# Side-chain preferences of a helical minibinder against an HPr family protein

A surface that mixes exposed leucines with hydroxyl groups and charges of both signs sets a binder a chemical problem: it must cover hydrocarbon without depriving the neighbouring polar groups of partners. The site considered here, on an HPr family phosphocarrier protein from Oscillibacter, is of this kind. All structures are modelled, and every effect on binding is a prediction drawn from them rather than a measurement.

Target sequence: MNRTAVVQISEDQLDRVATGFIKAASGFSSQITITRDGHCINAKSLLGFLSLMRNHGEVELSAEGSDAGEALEALTALLENA

Starting 77-residue minibinder: SELREALALAHEMLEFLRRLARENPGGVPWPFVDPRMRREKEELARRVERAKAKGSPEIQAFLQQGLTEFEAAKAAQ

The two are predicted to dock like this:
């Protein structure tokens, strides 16, 4: 139902994964958010993703919905393997 | 450099929206926004459309999503 994961971003500016991430996130029905430094954005928003993913460091992904577990597993893998 | 150009345009759209919100706190109807900013938004949108037209299907989808978000954004919201 509601799932949360903390992800370590190992590289600055994940630009090359942005398209894949947004496409994957949009394929899930769950409501997915990314939170960093008190700022929260919709994970399905391209401009939101780019606003938070400029630097390496820690982000939190949260998903609410029937596919929340699958969504977090796929999306964390995309970010961690970047 | 197709992907690099697309990302640069997305960042330009993001930076424009940040500036728009900063210069119009509390939100204003679009006709009341500084005409220079309105022109800048239109010009940037045209540049995005041109890059989208030249891009692969993935780049087209990427830029279309950015453009949809860009056009939907309201001043200060």
């Amino acid at each position: 139902m509601n799932r949360t994961a903390v992800v370590q971003i190992s590289e600055d500016q994940l630009d090359r994964v942005a398209t894949g991430f947004i496409k994957a996130a949009s394929g899930f029905s769950s409501q997915i958010t990314i939170t960093r430094d008190g700022h929260c954005i919709n994970a399905k928003s391209l401009l939101g993703f780019l606003s938070l993913m400029r630097n390496h460091g820690e982000v939190e992904l949260s998903a609410e919905g029937s596919d929340a577990g699958e969504a977090l597993e796929a999306l964390t893998a995309l970010l961690e393997n970047a | 450099s197709e992907l690099r150009e697309a990302l640069a345009l997305a960042h330009e759209m993001l930076e424009f929206l940040r500036r728009l919100a900063r210069e119009n706190p509390g939100g204003v109807p679009w006709p009341f926004v500084d005409p220079r900013m309105r022109r800048e938004k239109e010009e940037l949108a045209r540049r995005v459309e041109r890059a989208k037209a030249k891009g692969s299907p993935e780049i087209q989808a990427f830029l279309q999503q950015g453009l949809t978000e860009f056009e939907a954004a309201k001043a200060a919201q």

Each variant is made from, and compared with, the running best, initially the starting design. Substitutions always refer to the binder and carry forward only where stated.

## The contact faces of helices 1 and 3

L7E leaves the binder's predicted hold on the target looser than that of the running best. Binder L7 rests against target D15, whereas the variant cannot be placed reliably. Repulsion between neighbouring carboxylates is a likely cause.

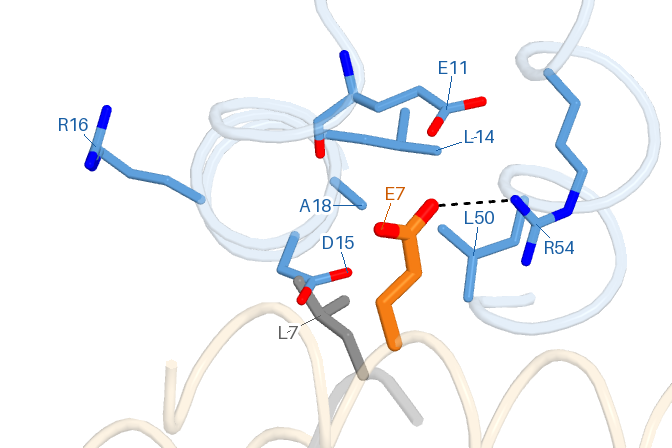
L7E near target D15, R16 and L50, with the old side chain in gray, the new one in orange and target residues in blue. Only one of the repeated predictions is pictured each time, with dashes for its possible hydrogen bonds; the text counts only contacts that most of the models share.

Consider R18S+E58L+Q65Y+G66Y, which greatly hurts predicted binding. In the running best, binder R18 lies near the like-charged target R54, E58 hydrogen-bonds to target T19, and Q65 bonds to the backbone of target K44. Binder G66 grazes target L46 and L47, so adjacent tyrosines may crowd this patch, but the variant has no dependable pose and no single substitution can be blamed.

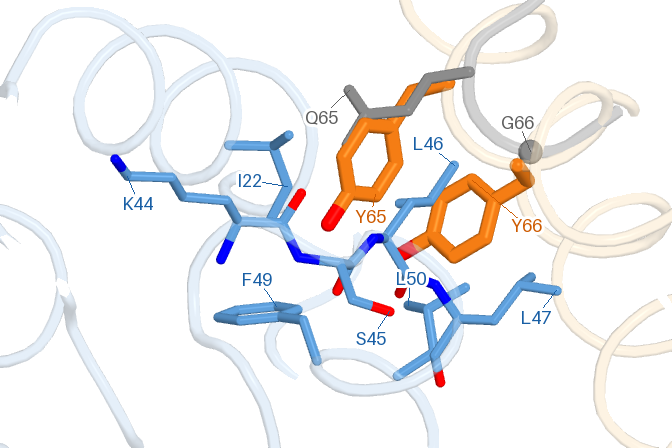
Q65Y and G66Y, overlaid on the earlier pose, beside target K44, L46 and L47.

With R4V+R18Q+Q65V+E69L, modelled binding drops sharply. Binder E69 normally hydrogen-bonds to target S45 and to the backbone of target L46 and L47, where a helix begins and amide groups can welcome a carboxylate. Leucine cannot make these bonds, nor can valine replace that of binder Q65, which may explain why no clear complex emerges.

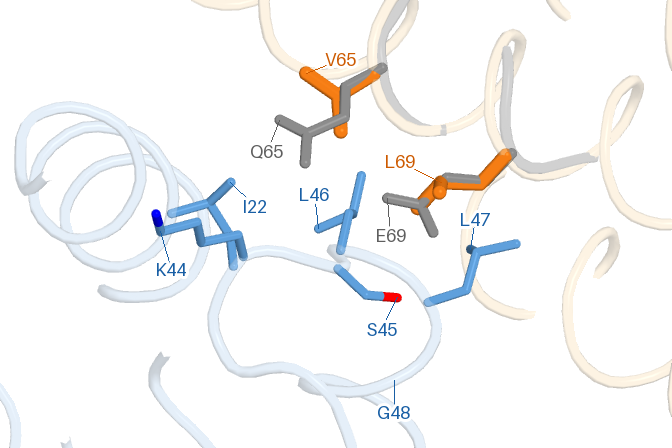
E69L and Q65V, overlaid on the earlier pose, beside target K44 to G48.

H11K leaves the predicted hold about as it was. Binder H11 lies against target L50, while lysine instead forms a salt bridge with target D15. The new charge pair appears roughly to repay the lost packing.

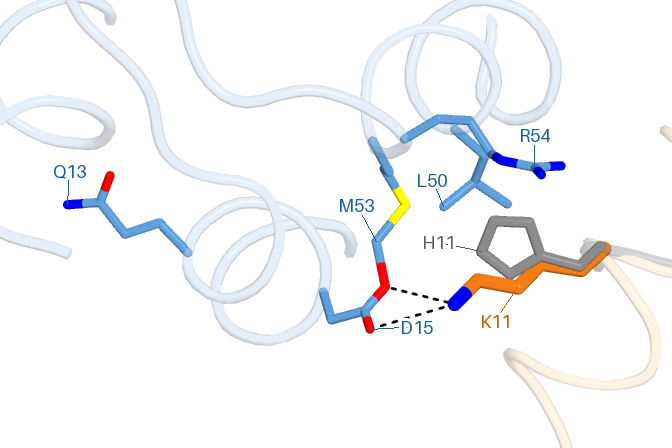
H11K among target D15, L50 and R54.

Next comes L7F+E15N+L17V+E69K, which is predicted to hurt binding severely. It removes the charge through which binder E15 pairs with target R54, and it offers a cation to the backbone amides of target L46 and L47. Either could contribute, although the variant's placement is too uncertain to tell.

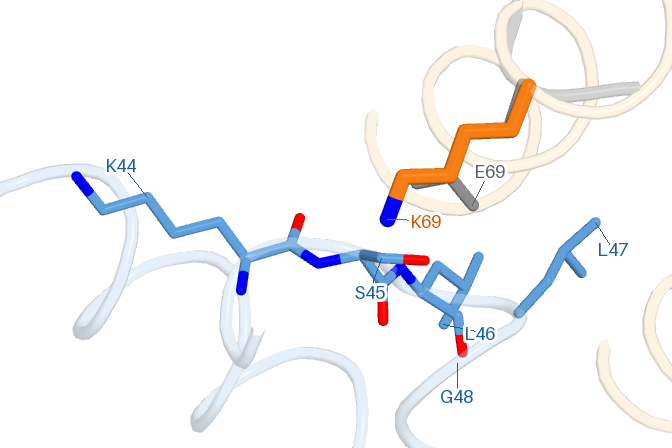
E69K, overlaid on the earlier pose, beside target S45, L46 and L47.

With L7I, modelled binding holds steady. Isoleucine meets target D15 just as leucine does, suggesting that this contact tolerates a change in branching.

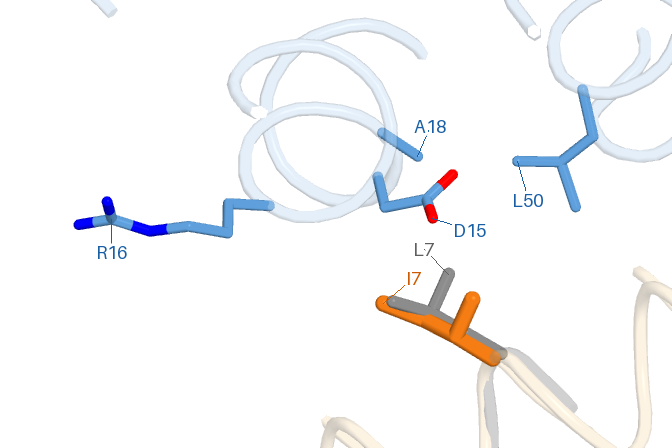
L7I near target D15, R16, A18 and L50.

## The patches around target S51 and T19

L14K+E58M leaves the predicted hold far looser. Binder L14 sits against target S51 and E58 bonds to target T19, but the variant finds no reliable position. Burying a lysine near the target's leucines is plausibly costly, though its effect cannot be separated from losing the glutamate.

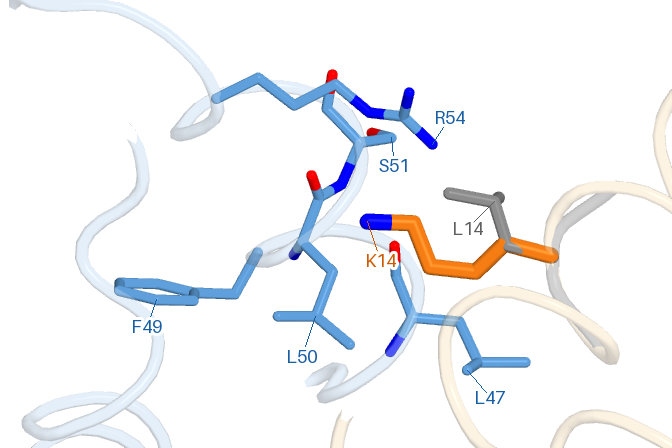
L14K, overlaid on the earlier pose, among target L47, L50, S51 and R54.

Consider R18E, which helps predicted binding. Binder R18 holds a positive charge near target R54, and glutamate turns that encounter into a salt bridge, while binder E15 loses its own bridge to the same arginine. Since the bridge effectively changes hands, relief of repulsion may be the main benefit in this setting. The variant becomes the running best.

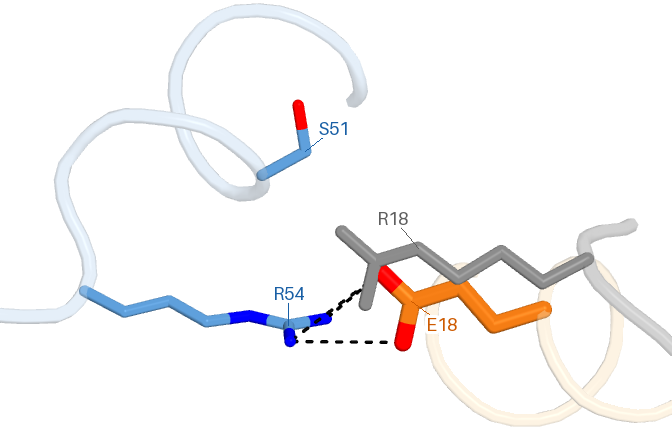
R18E beside target S51 and R54.

With L14F+F62Y, binding falls steeply in the model. In the running best, binder L14 fits against target L50, S51 and R54, and F62 covers target T19 and L46. Both replacements are larger, and tyrosine adds a hydroxyl, so crowding or an unpartnered polar group may explain the absence of a trustworthy pose.

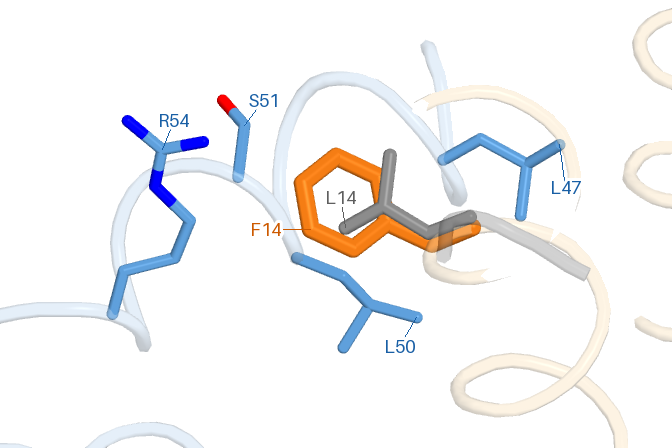
L14F among target L47, L50, S51 and R54.

F62L leaves the computed hold essentially unchanged. Leucine keeps the contact with target T19 and exchanges target L46 for I22. An aromatic ring therefore seems unnecessary at this position.

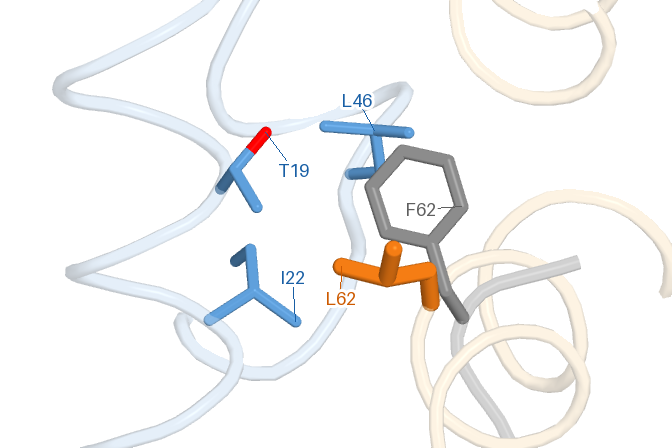
F62L near target T19, I22 and L46, with the old binder overlaid on the new pose.

The combination L7M+L14V+E18R+F62L is predicted to help binding. The flexible binder M7 reaches target T19 and L50 as well as D15, while V14 retains target L50 and S51 and trades R54 for L47. Binder L62 covers target T19 and L46 as phenylalanine did, and M13 gains contact with target L47.

The restored binder R18 hydrogen-bonds to the side chain and backbone of target S51. It again faces the like charge of target R54, whose salt bridge returns to binder E15. Broader nonpolar packing may outweigh that repulsion, but the credit belongs to the whole set, which carries forward as the running best.

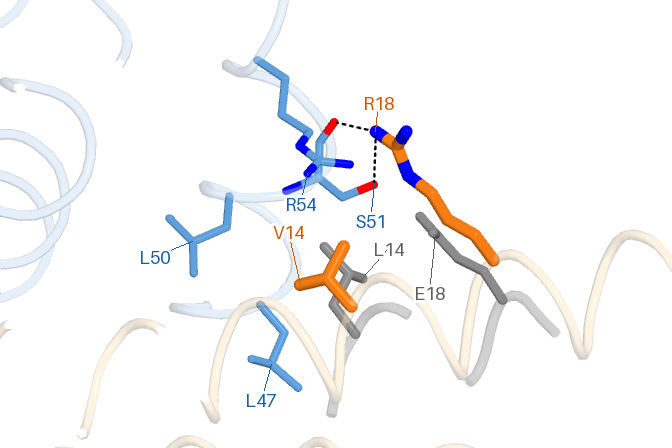
L14V and E18R among target L47, L50, S51 and R54.

## The surroundings of target D15 and the helix end at S45

With H11A, modelled binding drops sharply. In the running best, binder H11 both hydrogen-bonds to target D15 and lies against L50, whereas alanine only brushes target L50 and R54. Binder M7 also loses target T19, V14 loses target L50, and E15 loses its salt bridge, suggesting that position 11 helps to seat the whole helix.

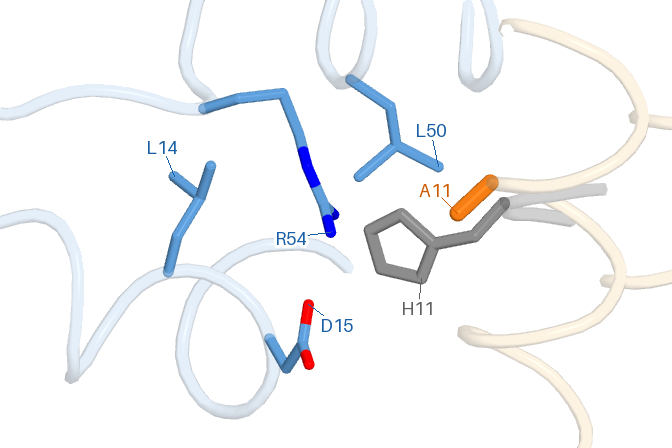
H11A near target L14, D15, L50 and R54.

L3A leaves the predicted hold much looser. Binder L3 only skims target T19, and alanine makes no lasting contact, a difference too small to explain the result. Binder M7 and V14 again lose target T19 and L50 respectively, so the leucine may support the interface indirectly.

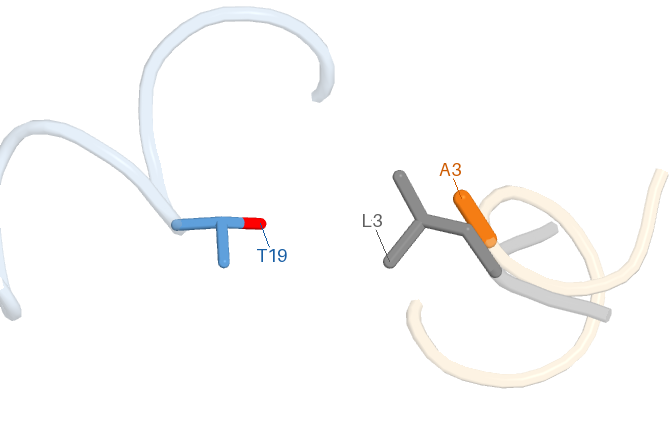
L3A beside target T19.

Consider L3V+E15D+E58K+E69W, which greatly hurts predicted binding. Tryptophan cannot reproduce the bonds of binder E69 around target S45, and the shorter aspartate at position 15 may not reach target R54. Binder L3 is also trimmed, while E58 has no persistent contact to lose. Without a dependable pose, these contributions remain unresolved.

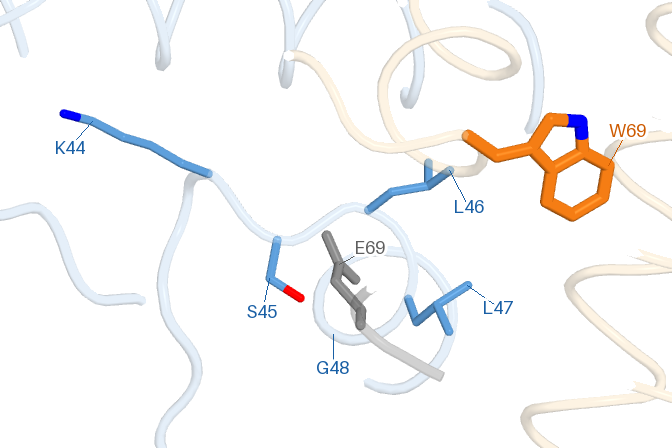
E69W, overlaid on the earlier pose, beside target K44 to G48.

With H11R+E71N, modelled binding rises. Arginine replaces the histidine's hydrogen bond to target D15 with a salt bridge and keeps the packing against target L50, a combination that lysine did not achieve in the starting design. Binder L3 gains target D15 and R18 no longer sits close to target R54, although V14 loses target L50 and E15 loses its bridge. Position 71 makes no regular contact in either form, so H11R is the likelier cause, but it is not tested alone. Both substitutions enter the running best.

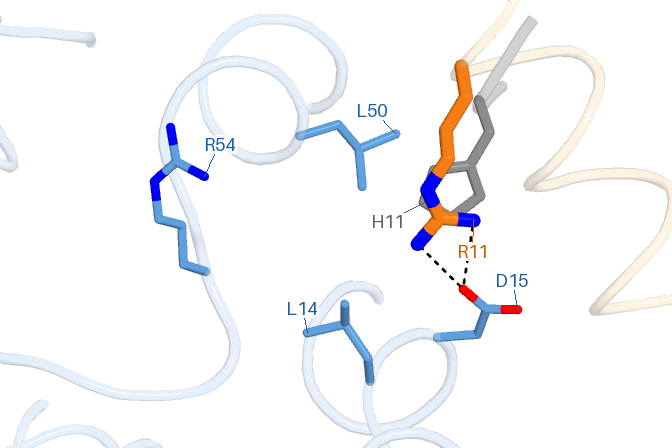
H11R near target L14, D15, L50 and R54.

M7I+L17V+R38F+A45V leaves the predicted hold looser. Isoleucine retains target D15 and T19 but misses L50, binder L3 loses target D15, and position 17 gives up a faint contact with target L47. The shorter reach at position 7 is a plausible cause, although the helix 2 substitutions, which do not engage the target, might affect the binder's fold.

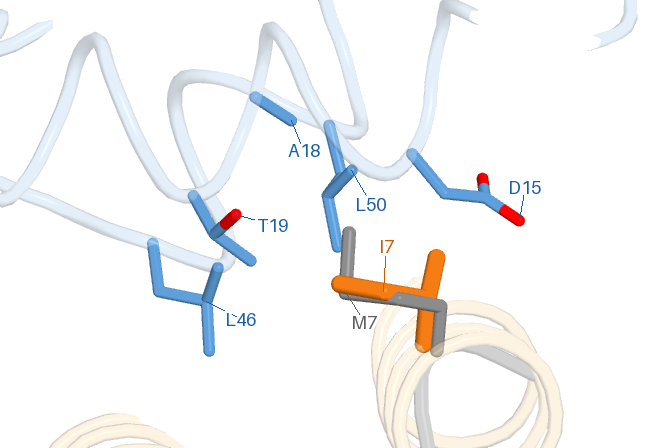
M7I among target D15, T19, L46 and L50.

Next comes R18F+L62N+E69V+F70Y, which is expected to hurt binding severely. The set removes the groups through which binder R18 bonds to the backbone of target S51 and E69 bonds around target S45. It also makes position 62 polar where it faces target L46. No reliable complex is obtained, and any of these changes could be responsible.

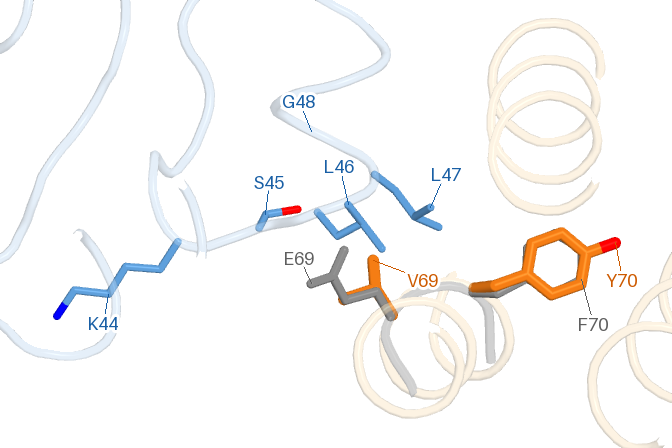
E69V and F70Y, overlaid on the earlier pose, beside target S45, L46 and L47.

With L3Y+M13L, binding falls steeply in the model. Binder L3 lies against target D15 and R16, whereas tyrosine moves to target T19; position 13 meets target L47 either way. The shift points tentatively to position 3, but the contacts do not fully explain so large a loss.

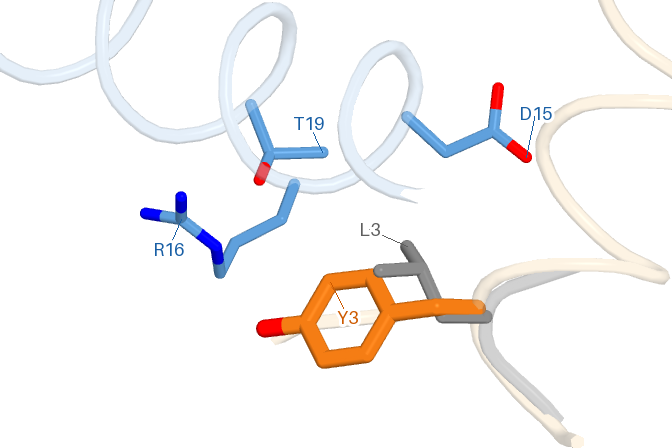
L3Y near target D15, R16 and T19.

## The interface as a whole

The best design overall is the variant produced by H11R+E71N, and its predicted binding is far better than that of the start. It differs from the starting design by L7M+H11R+L14V+F62L+E71N, and its interface is modelled with confidence.

Its sequence: SELREAMALAREMVEFLRRLARENPGGVPWPFVDPRMRREKEELARRVERAKAKGSPEIQALLQQGLTEFNAAKAAQ

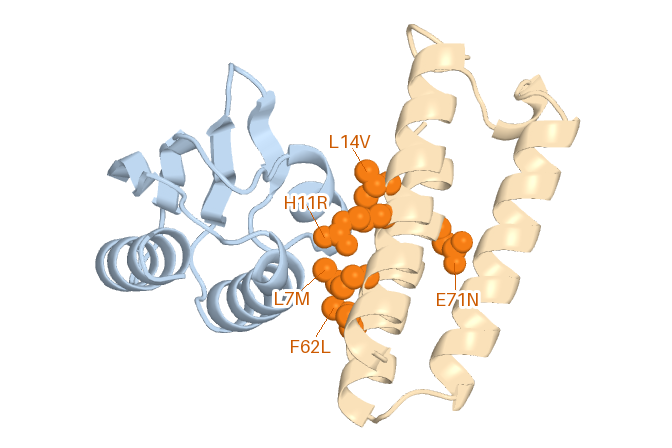
The whole final complex, with the target in pale blue, the binder in pale orange and side chains that differ from the start as orange spheres.

On binder helix 1, the predictions favor leucine at position 3, a long, flexible nonpolar residue such as methionine at 7, and arginine at 11, where it pairs with target D15 while covering L50. Binder M13 and a modest aliphatic residue at 14 meet target L47. Position 18 appears to depend on its surroundings: glutamate helps as a lone substitution opposite target R54, yet the best design uses arginine to bond to the backbone of target S51.

On binder helix 3, the predictions favor leucine or phenylalanine at 62, glutamine at 65 for the backbone of target K44, and glutamate at 69 for target S45 and the helix that follows it. Every variant that replaces binder Q65 or E69 fares far worse, although neither is changed alone.

The clearest things to avoid, according to the predictions, are glutamate at binder position 7 and alanine at 3 or 11. Combined substitutions argue more tentatively against tyrosine at 3, lysine or phenylalanine at 14, a polar side chain at 62, and bulky rings at 65 and 66.